# Substitutions in a nanobody against a DUF86 protein

The target is a bacterial DUF86 domain-containing protein, possibly represented here by a single domain. The binding site is mostly helical, with a short stretch of loop.

Target sequence: MKDRYIFIAAALESIELIQSYIEGYDLTGFLADRKTQDAVIRNLEIIGQALKDFGIETLLAEQPNMPWREIAGMRNVLAHEYLGVDSVMVWETVQTHLDTLQQALETIMEQPNL

Starting nanobody: QVQLQESGGGLVQAGGSLRLSCTTSGLTEFILLTSWFRQAPGEEREFVGAIRQRSGSTDYADSVKGRFTISRDNAKNTFYLQMNSLKTEDTAVYYCAAALLYGSRNEEYYDYWGQGTQVTVSS

Folding the sequences together gives this model.
């Protein structure tokens, strides 16, 4: 039970890394920095896999108003872009979801019901 | 999670105009991209156009560019497809769709779909 929470901690660590990598960026800066793009994409994949390993049904029970299935599927979505990921969409994914996801995961870590 | 409902379909003469609406509900704050697709009888579903929720920028299939316009009204959780200069080849069932995570012109990235509304363009 408690070792499942290592997956939440891994997702939170990846969220913090993405936040650090894009600090001070706007979209134009992000699009010009391929190394940062690749690092963000890798961490989005880690987040998706970590949430899948934690257990999507448990996440849905704890925080039902989050798109957990879609977030957990990020690895597969990004891997299917073999001709190149749309970095504008990556930026928008981060801007739309990352802060809300972080808050939801922090709540789960602070108030485990198990 | 997200529900979509199209409306505004019908019969219109070639050269005419029609406005479709797509009303969204549920986890609408997580929508990244909304799109319109269409499917004529015996054909595969095809991309018509999309609007990005955050920036408002739009993308259109070449076959409709300059004739169709996508817009949104976030206060009503509604997106629109304004179709002008309609042609008989625009006859199809029109679907709205939403992507919460990642989206493109490829329909497989859309997580939620409406049931469709028929548009028939007569000559």
């Amino acid at each position: 039970m408690k070792d499942r929470y290592i997956f939440i901690a891994a997702a939170l660590e990846s969220i913090e890394l993405i936040q650090s990598y894009i600090e001070g960026y706007d979209l134009t800066g992000f699009l010009a920095d391929r190394k940062t793009q690749d690092a963000v994409i890798r961490n989005l994949e880690i987040i998706g896999q970590a949430l899948k390993d934690f257990g999507i049904e448990t996440l849905l029970a704890e925080q039902p108003n989050m798109p957990w299935r879609e977030i957990a599927g990020m690895r597969n979505v990004l891997a299917h872009e073999y001709l190149g990921v749309d970095s504008v969409m990556v930026w928008e994914t981060v801007q739309t979801h990352l802060d809300t996801l972080q808050q939801a995961l922090e709540t789960i870590m602070e108030q485990p019901n198990l | 999670q997200v529900q979509l409902q199209e409306s505004g379909g019908g019969l219109v003469q070639a050269g005419g105009s029609l406005r479709l609406s797509c009303t969204t509900s549920g986890l609408t704050e997580f929508i990244l991209l909304t799109s319109w697709f269409r499917q004529a009888p015996g054909e595969e579903r095809e991309f018509v156009g999309a609007i990005r929720q955050r920036s408002g920028s739009t993308d259109y299939a070449d076959s409709v560019k300059g004739r169709f316009t996508i817009s949104r009204d976030n206060a009503k959780n509604t997106f629109y497809l304004q179709m002008n200069s309609l042609k008989t080849e625009d006859t199809a069932v029109y679907y709205c769709a939403a992507a919460l995570l990642y989206g493109s012109r490829n329909e497989e990235y859309y997580d939620y779909w409406g049931q469709g509304t028929q548009v028939t363009v007569s000559s």

Numbering is sequential along each chain rather than following an antibody scheme. Every structure and outcome here is computed, not measured. Each variant alters the incumbent, the best binder so far, usually described by its three binding loops, CDR1 to CDR3.

## Variant 1

Q: If we introduce Tyr102→Phe and Tyr109→Met in CDR3, should we expect improvement?

A: Yes, improvement is expected, and both carry forward. Tyr102 hydrogen-bonds to the target's Asp86 backbone. Lacking the hydroxyl, Phe settles among the target's Leu44, Met74, Val77, Leu78, Val90 and Thr93, whose backbone-mediated hydrogen bond it also gains. Met109 gives up a hydrogen bond to the target's Glu81 and rests against Val77 and Val85. Better nonpolar burial may explain the pair's gain.

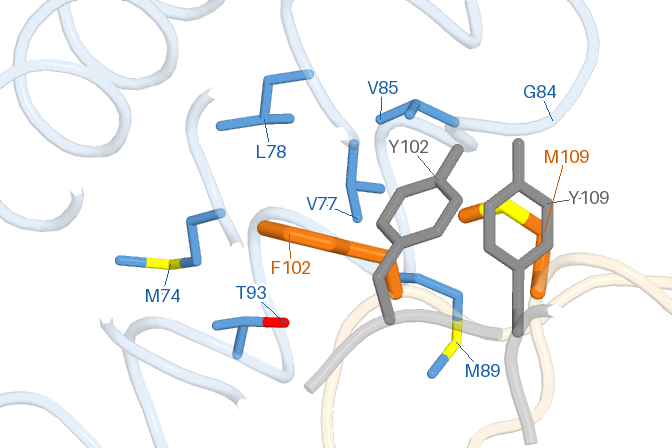
Tyr102→Phe and Tyr109→Met near the target's Met74, Val77 and Leu78, with old side chains gray, new ones orange and target residues blue. Each close-up shows one of several predicted models, with close polar atoms joined by dashes; a bond that most other predictions lack is treated as absent in the text.

## Variant 2

Q: Is Phe102→Thr in CDR3 favourable or unfavourable for predicted binding?

A: Strongly unfavourable. The model no longer places the binder reliably. Threonine is probably too short and polar to fill the ring's hydrophobic pocket.

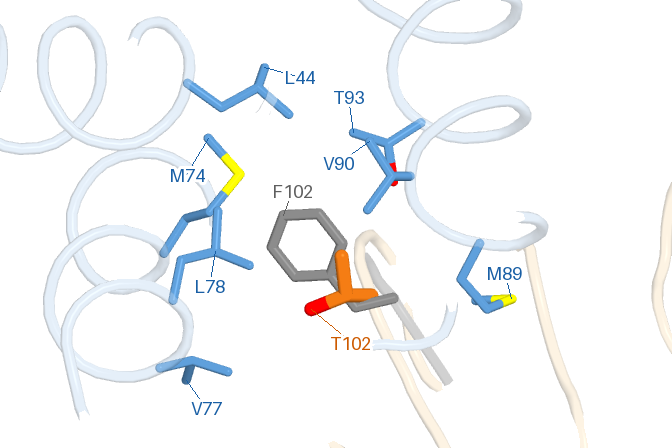
Phe102→Thr with the target's Leu44, Met74, Leu78 and Val90.

## Variant 3

Q: What would you expect Leu101→His in CDR3 to do to binding?

A: Probably weaken it greatly. Leucine lies against the target's Glu70, Met74 and His97, while histidine yields no dependable complex. A rigid, polar ring may fit this space poorly.

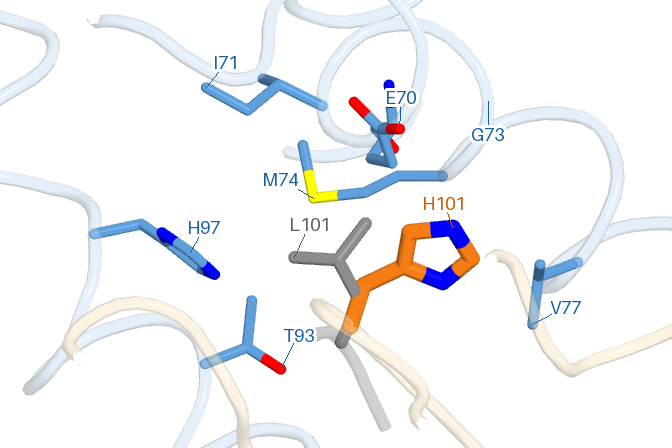
Leu101→His with the target's Glu70, Met74 and His97.

## Variant 4

Q: True or false: Leu100→Phe with Phe102→Tyr, both in CDR3, would favour predicted binding.

A: False; they strongly disfavour it, leaving the binder's placement uncertain. Leu100 normally meets the target's Pro67 and Glu70. A ring might crowd that spot, or the hydroxyl at 102 might disturb the pocket; this pair cannot tell us which.

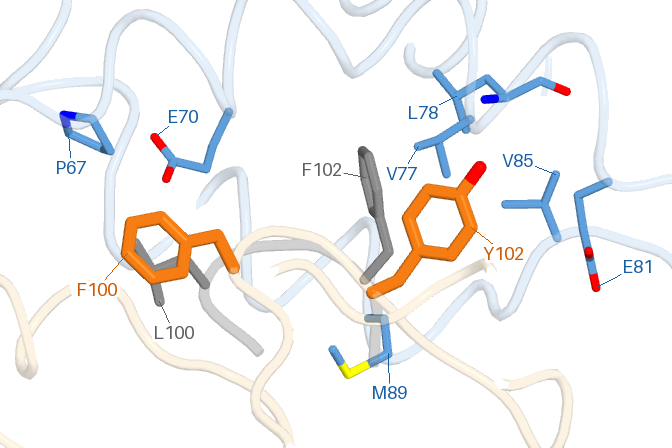
Phe102→Tyr and Leu100→Phe with the target's Pro67, Glu70, Val77 and Leu78.

## Variant 5

Q: Any binding benefit from Leu101→Val in CDR3?

A: Yes, a predicted benefit, and Val101 joins the incumbent. It keeps contact with the target's Glu70 and Met74 and exchanges His97 for Ile71 and Thr93. A compact, branched nonpolar group seems to fit better.

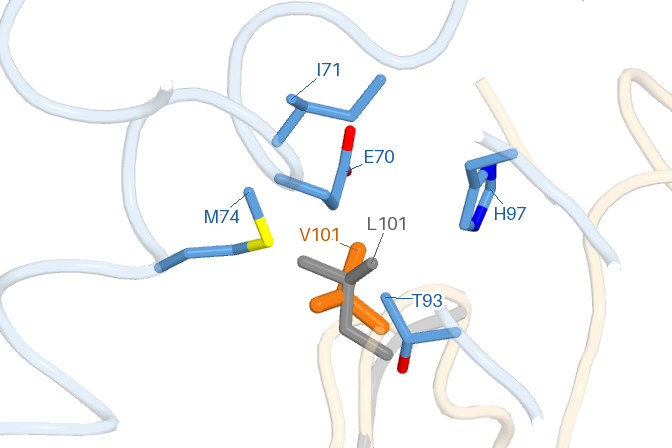
Leu101→Val with the target's Glu70, Ile71, Met74 and Thr93.

## Variant 6

Q: Is the binder predicted to bind better with Leu27→Ile in CDR1 and Leu100→Tyr in CDR3?

A: No, much worse. Residue 27 still touches the target's Asn65, and residue 100 keeps Pro67, Glu70 and its backbone hydrogen bond to His97. The binder's Ser104, Glu108 and Met109 lose the target's Leu83, but the contacts hardly explain so large a drop.

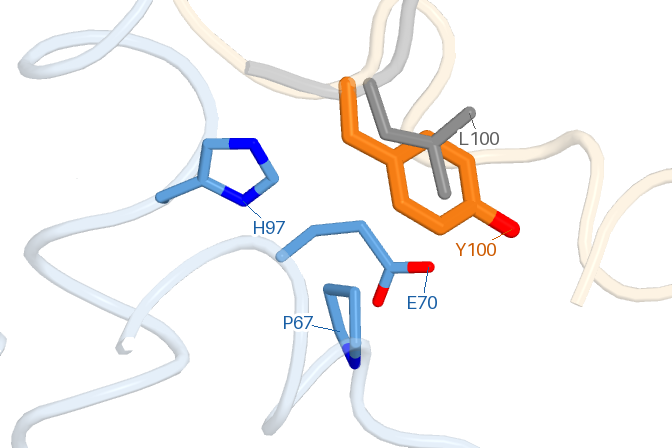
Leu100→Tyr with the target's Pro67, Glu70 and His97.

## Variant 7

Q: If we introduce Arg52→Ser in CDR2 and Phe102→Tyr in CDR3, should we expect improvement?

A: No, expect a decline. Serine leaves the target's Val88 and Met89 and only grazes Glu92. Tyrosine turns from the target's Leu44, Met74 and Val90 toward Glu81 and Asp86. Either loss of packing could be responsible.

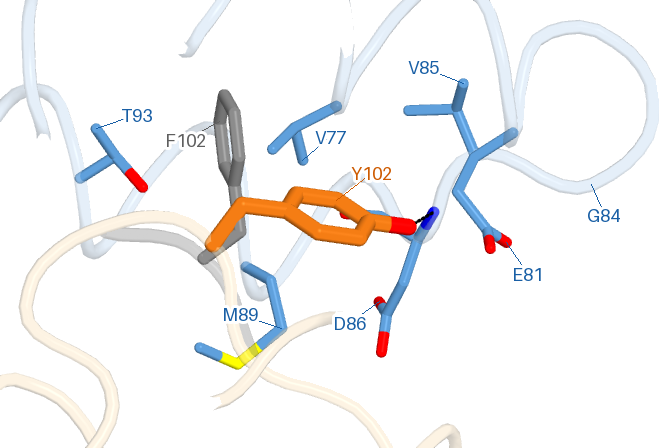
Phe102→Tyr with the target's Glu81, Val85, Asp86 and Met89.

## Variant 8

Q: Are Arg54→Tyr in CDR2 and Tyr112→Asn in CDR3 favourable or unfavourable for predicted binding?

A: Unfavourable. Arg54 forms a salt bridge with the target's Glu92 and touches Gln95; uncharged tyrosine merely brushes Thr96. Asn112 preserves the hydrogen bond to the target's Glu70 but loses the ring's packing there. Both may contribute.

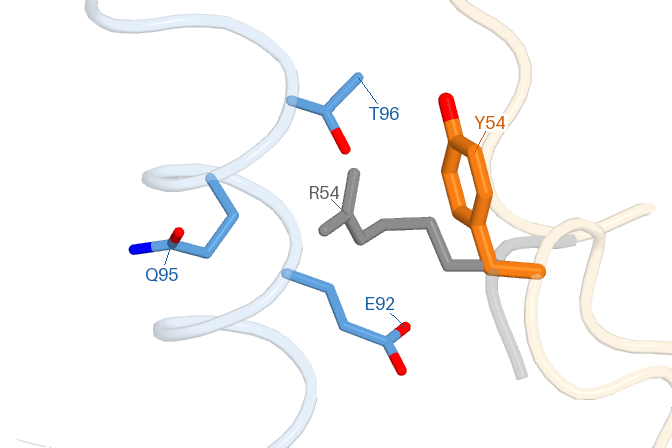
Arg54→Tyr with the target's Glu92, Gln95 and Thr96.

## Variant 9

Q: What would you expect Phe102→Tyr alone to do to binding?

A: Probably weaken it. This CDR3 ring again abandons the target's Leu44, Met74 and Val90 and hydrogen-bonds to the Asp86 backbone. The hydroxyl apparently draws it out of the pocket, supporting a role for Phe102 in the first variant's gain.

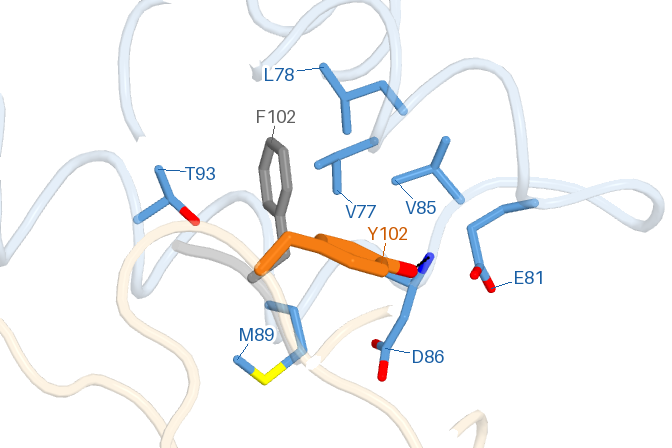
Phe102→Tyr with the target's Val77, Leu78, Glu81 and Asp86.

## Variant 10

Q: True or false: Phe30→Leu in CDR1 with Arg52→Phe in CDR2 would favour predicted binding.

A: False; they disfavour it. Phe30 spans the target's Met66, Pro67, His97 and Thr100, whereas leucine reaches only Pro67. Phe52 retains the target's Val88 and Met89 and adds Glu92. Reduced coverage at 30 is a plausible cause, though not isolated.

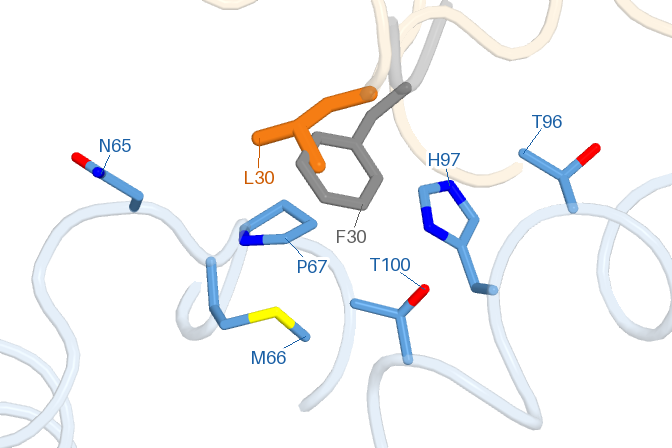
Phe30→Leu with the target's Met66, Pro67, His97 and Thr100.

## Variant 11

Q: Any binding benefit from Phe102→Leu in CDR3?

A: No predicted benefit or harm, so Phe102 stays. Leucine misses the target's Leu44 and Val85 but holds Met74, Val77, Leu78 and Val90. A sizeable hydrophobic group seems sufficient without being aromatic.

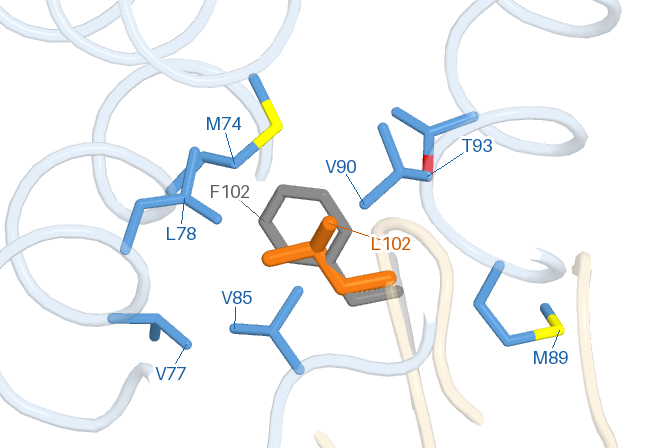
Phe102→Leu with the target's Met74, Val77, Leu78 and Val90.

## Variant 12

Q: Is the binder predicted to bind better with Leu32→Lys in CDR1 and Arg54→Pro in CDR2?

A: No, far worse, with no trustworthy binding arrangement. Lysine puts a charge where leucine meets the target's Met89, Glu92, Thr93 and Thr96. Proline cannot form the salt bridge to Glu92 and may distort CDR2. Either could be damaging.

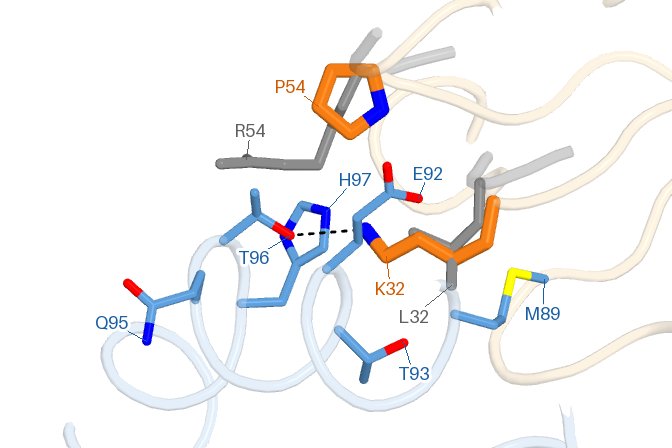
Leu32→Lys and Arg54→Pro with the target's Met89, Glu92, Thr93 and Gln95.

## Variant 13

Q: If we introduce Leu32→Ile in CDR1, should we expect improvement?

A: Yes, improvement is expected, and Ile32 is kept. It retains the target's Met89, Thr93 and Thr96 while releasing Glu92, and the binder's Leu33 now reaches Met89. The different branching may seat the loop better. Some CDR3 contacts with the target's Leu83 disappear, suggesting they are dispensable.

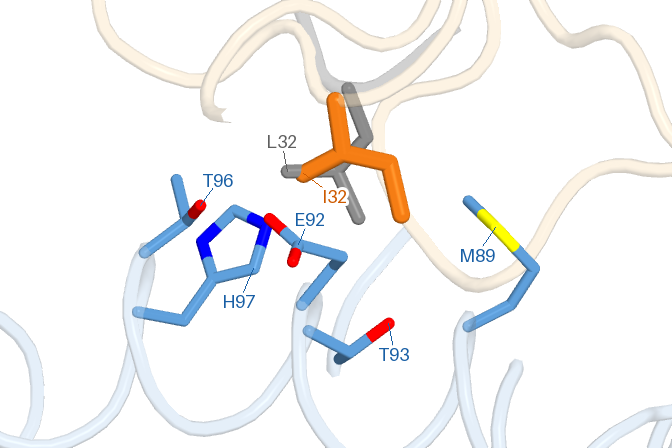
Leu32→Ile with the target's Met89, Thr93 and Thr96.

## Variant 14

Q: Is Ile32→Gly in CDR1 favourable or unfavourable for predicted binding?

A: Very unfavourable; the model cannot settle on a complex. Glycine has no side chain to cover the target's Met89, Thr93 and Thr96, and may also loosen the loop.

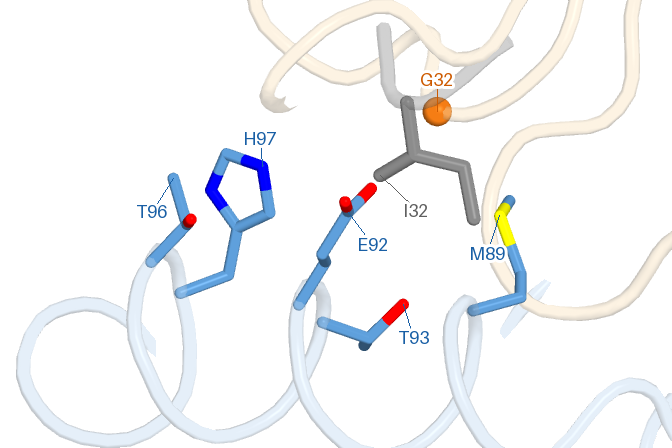
Ile32→Gly with the target's Met89, Thr93 and Thr96.

## Variant 15

Q: What would you expect Val101→Ala and Tyr112→His in CDR3 to do to binding?

A: Probably weaken it. Alanine keeps the target's Met74 but loses Glu70 and Thr93. His112 hydrogen-bonds to the target's Glu70 without tyrosine's packing, and the binder's Arg54 loses its salt bridge. Both replacements may be too small.

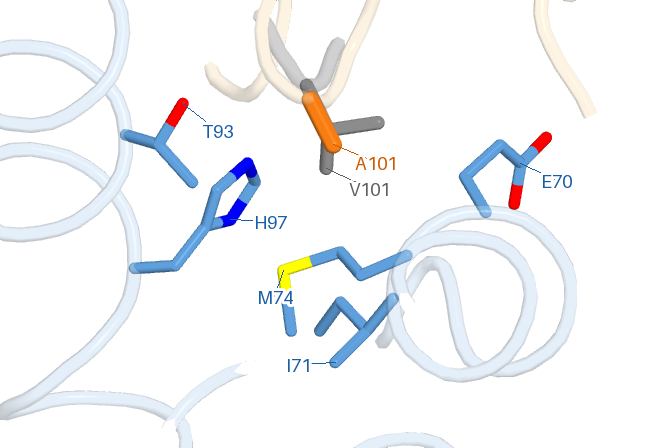
Val101→Ala with the target's Glu70, Met74 and Thr93.

## Variant 16

Q: True or false: Leu27→Phe in CDR1 with Phe102→Ile in CDR3 would favour predicted binding.

A: False; they disfavour it. Residue 27 still meets the target's Asn65, but Ile102 loses Leu44, Met74 and Val85, and the binder's Arg54 salt bridge lapses. Isoleucine may reach less deeply than leucine, although Phe27 could share the blame.

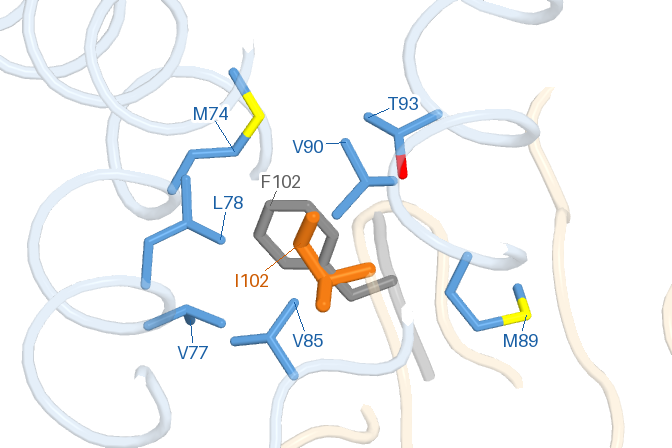
Phe102→Ile with the target's Met74, Val77, Leu78 and Val90.

## Variant 17

Q: Any binding benefit from Arg52→Asn in CDR2 with Phe102→Tyr in CDR3?

A: Neither benefit nor harm is predicted, so the incumbent stands. Asn52 trades the target's Val88 and Met89 for Glu92. Tyr102 again loses the target's Leu44 and Met74, but now keeps Val90 and hydrogen-bonds to Glu81 as well as the Asp86 backbone. These contacts, Asn52 or the now-present Ile32 may offset its earlier cost.

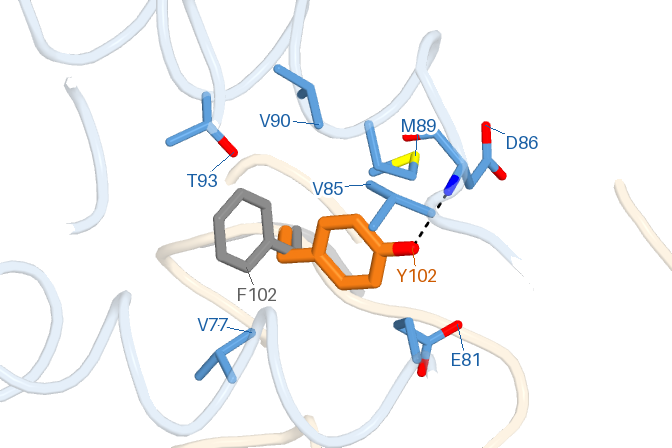
Phe102→Tyr with the target's Glu81, Asp86 and Val90.

## Variant 18

Q: Is the binder predicted to bind better with Arg54→Lys in CDR2 and Asp111→Tyr in CDR3?

A: No, worse. Although positive, lysine loses the salt bridge and only skims the target's Glu92 and Gln95. Tyr111 removes a negative charge beside the target's Glu70, which should help in principle. Arginine's reach may matter more, but the effects are not separated.

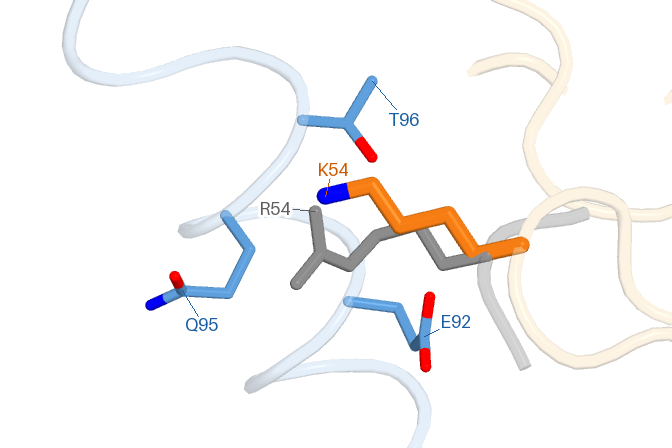
Arg54→Lys with the target's Glu92, Gln95 and Thr96.

## Variant 19

Q: If we introduce Arg52→Leu and Gln53→Ser in CDR2, should we expect improvement?

A: Yes, improvement is expected, and both are adopted. Leu52 keeps the target's Met89 and releases Val88, while the binder's Ile32 shifts from Met89 to Glu92. Neither residue at 53 consistently contacts the target. An uncharged group may suit Met89 better, though serine could act through loop shape.

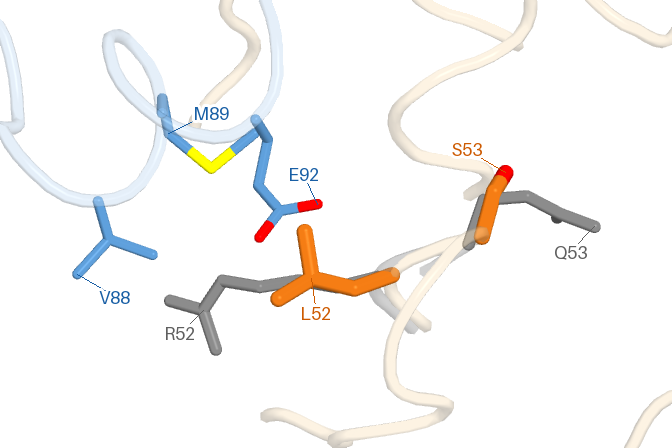
Arg52→Leu and Gln53→Ser with the target's Val88, Met89 and Glu92.

## What the target wants

The best design carries Leu32→Ile, Arg52→Leu, Gln53→Ser, Leu101→Val, Tyr102→Phe and Tyr109→Met. Its interface is confidently modelled, and it is predicted to bind far better than the starting nanobody.

Final nanobody: QVQLQESGGGLVQAGGSLRLSCTTSGLTEFIILTSWFRQAPGEEREFVGAILSRSGSTDYADSVKGRFTISRDNAKNTFYLQMNSLKTEDTAVYYCAAALVFGSRNEEMYDYWGQGTQVTVSS

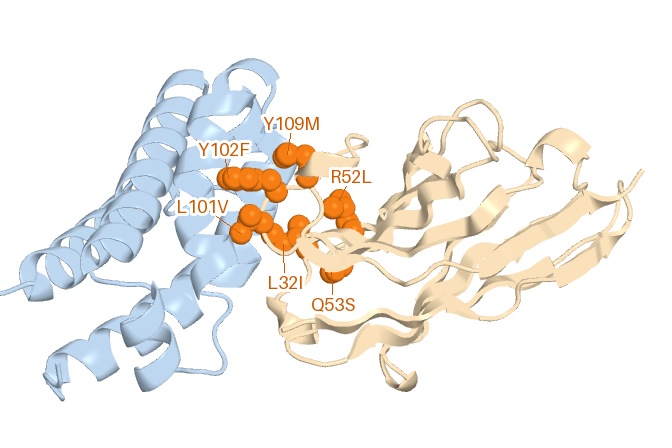
The final complex, with the target pale blue, the binder pale orange and side chains that differ from the start as orange spheres.

The predictions favour a mainly hydrophobic interface. Binder position 102 wants Phe or Leu in the pocket around the target's Met74, Val77, Leu78 and Val90. Position 101 prefers compact Val beside Met74, and position 32 prefers Ile against Thr93 and Thr96.

Paired substitutions give less certain support for the binder's Phe30 over the target's Pro67 and His97, Leu52 at Met89, Arg54 bridging to Glu92, and Leu100 and Tyr112 beside Glu70.

The predictions argue against Thr at 102, His at 101 and Gly at 32. Tyr at 102 breaks even at best. Rings at 100 and Lys at 32 also warrant caution, though they appear only in paired substitutions.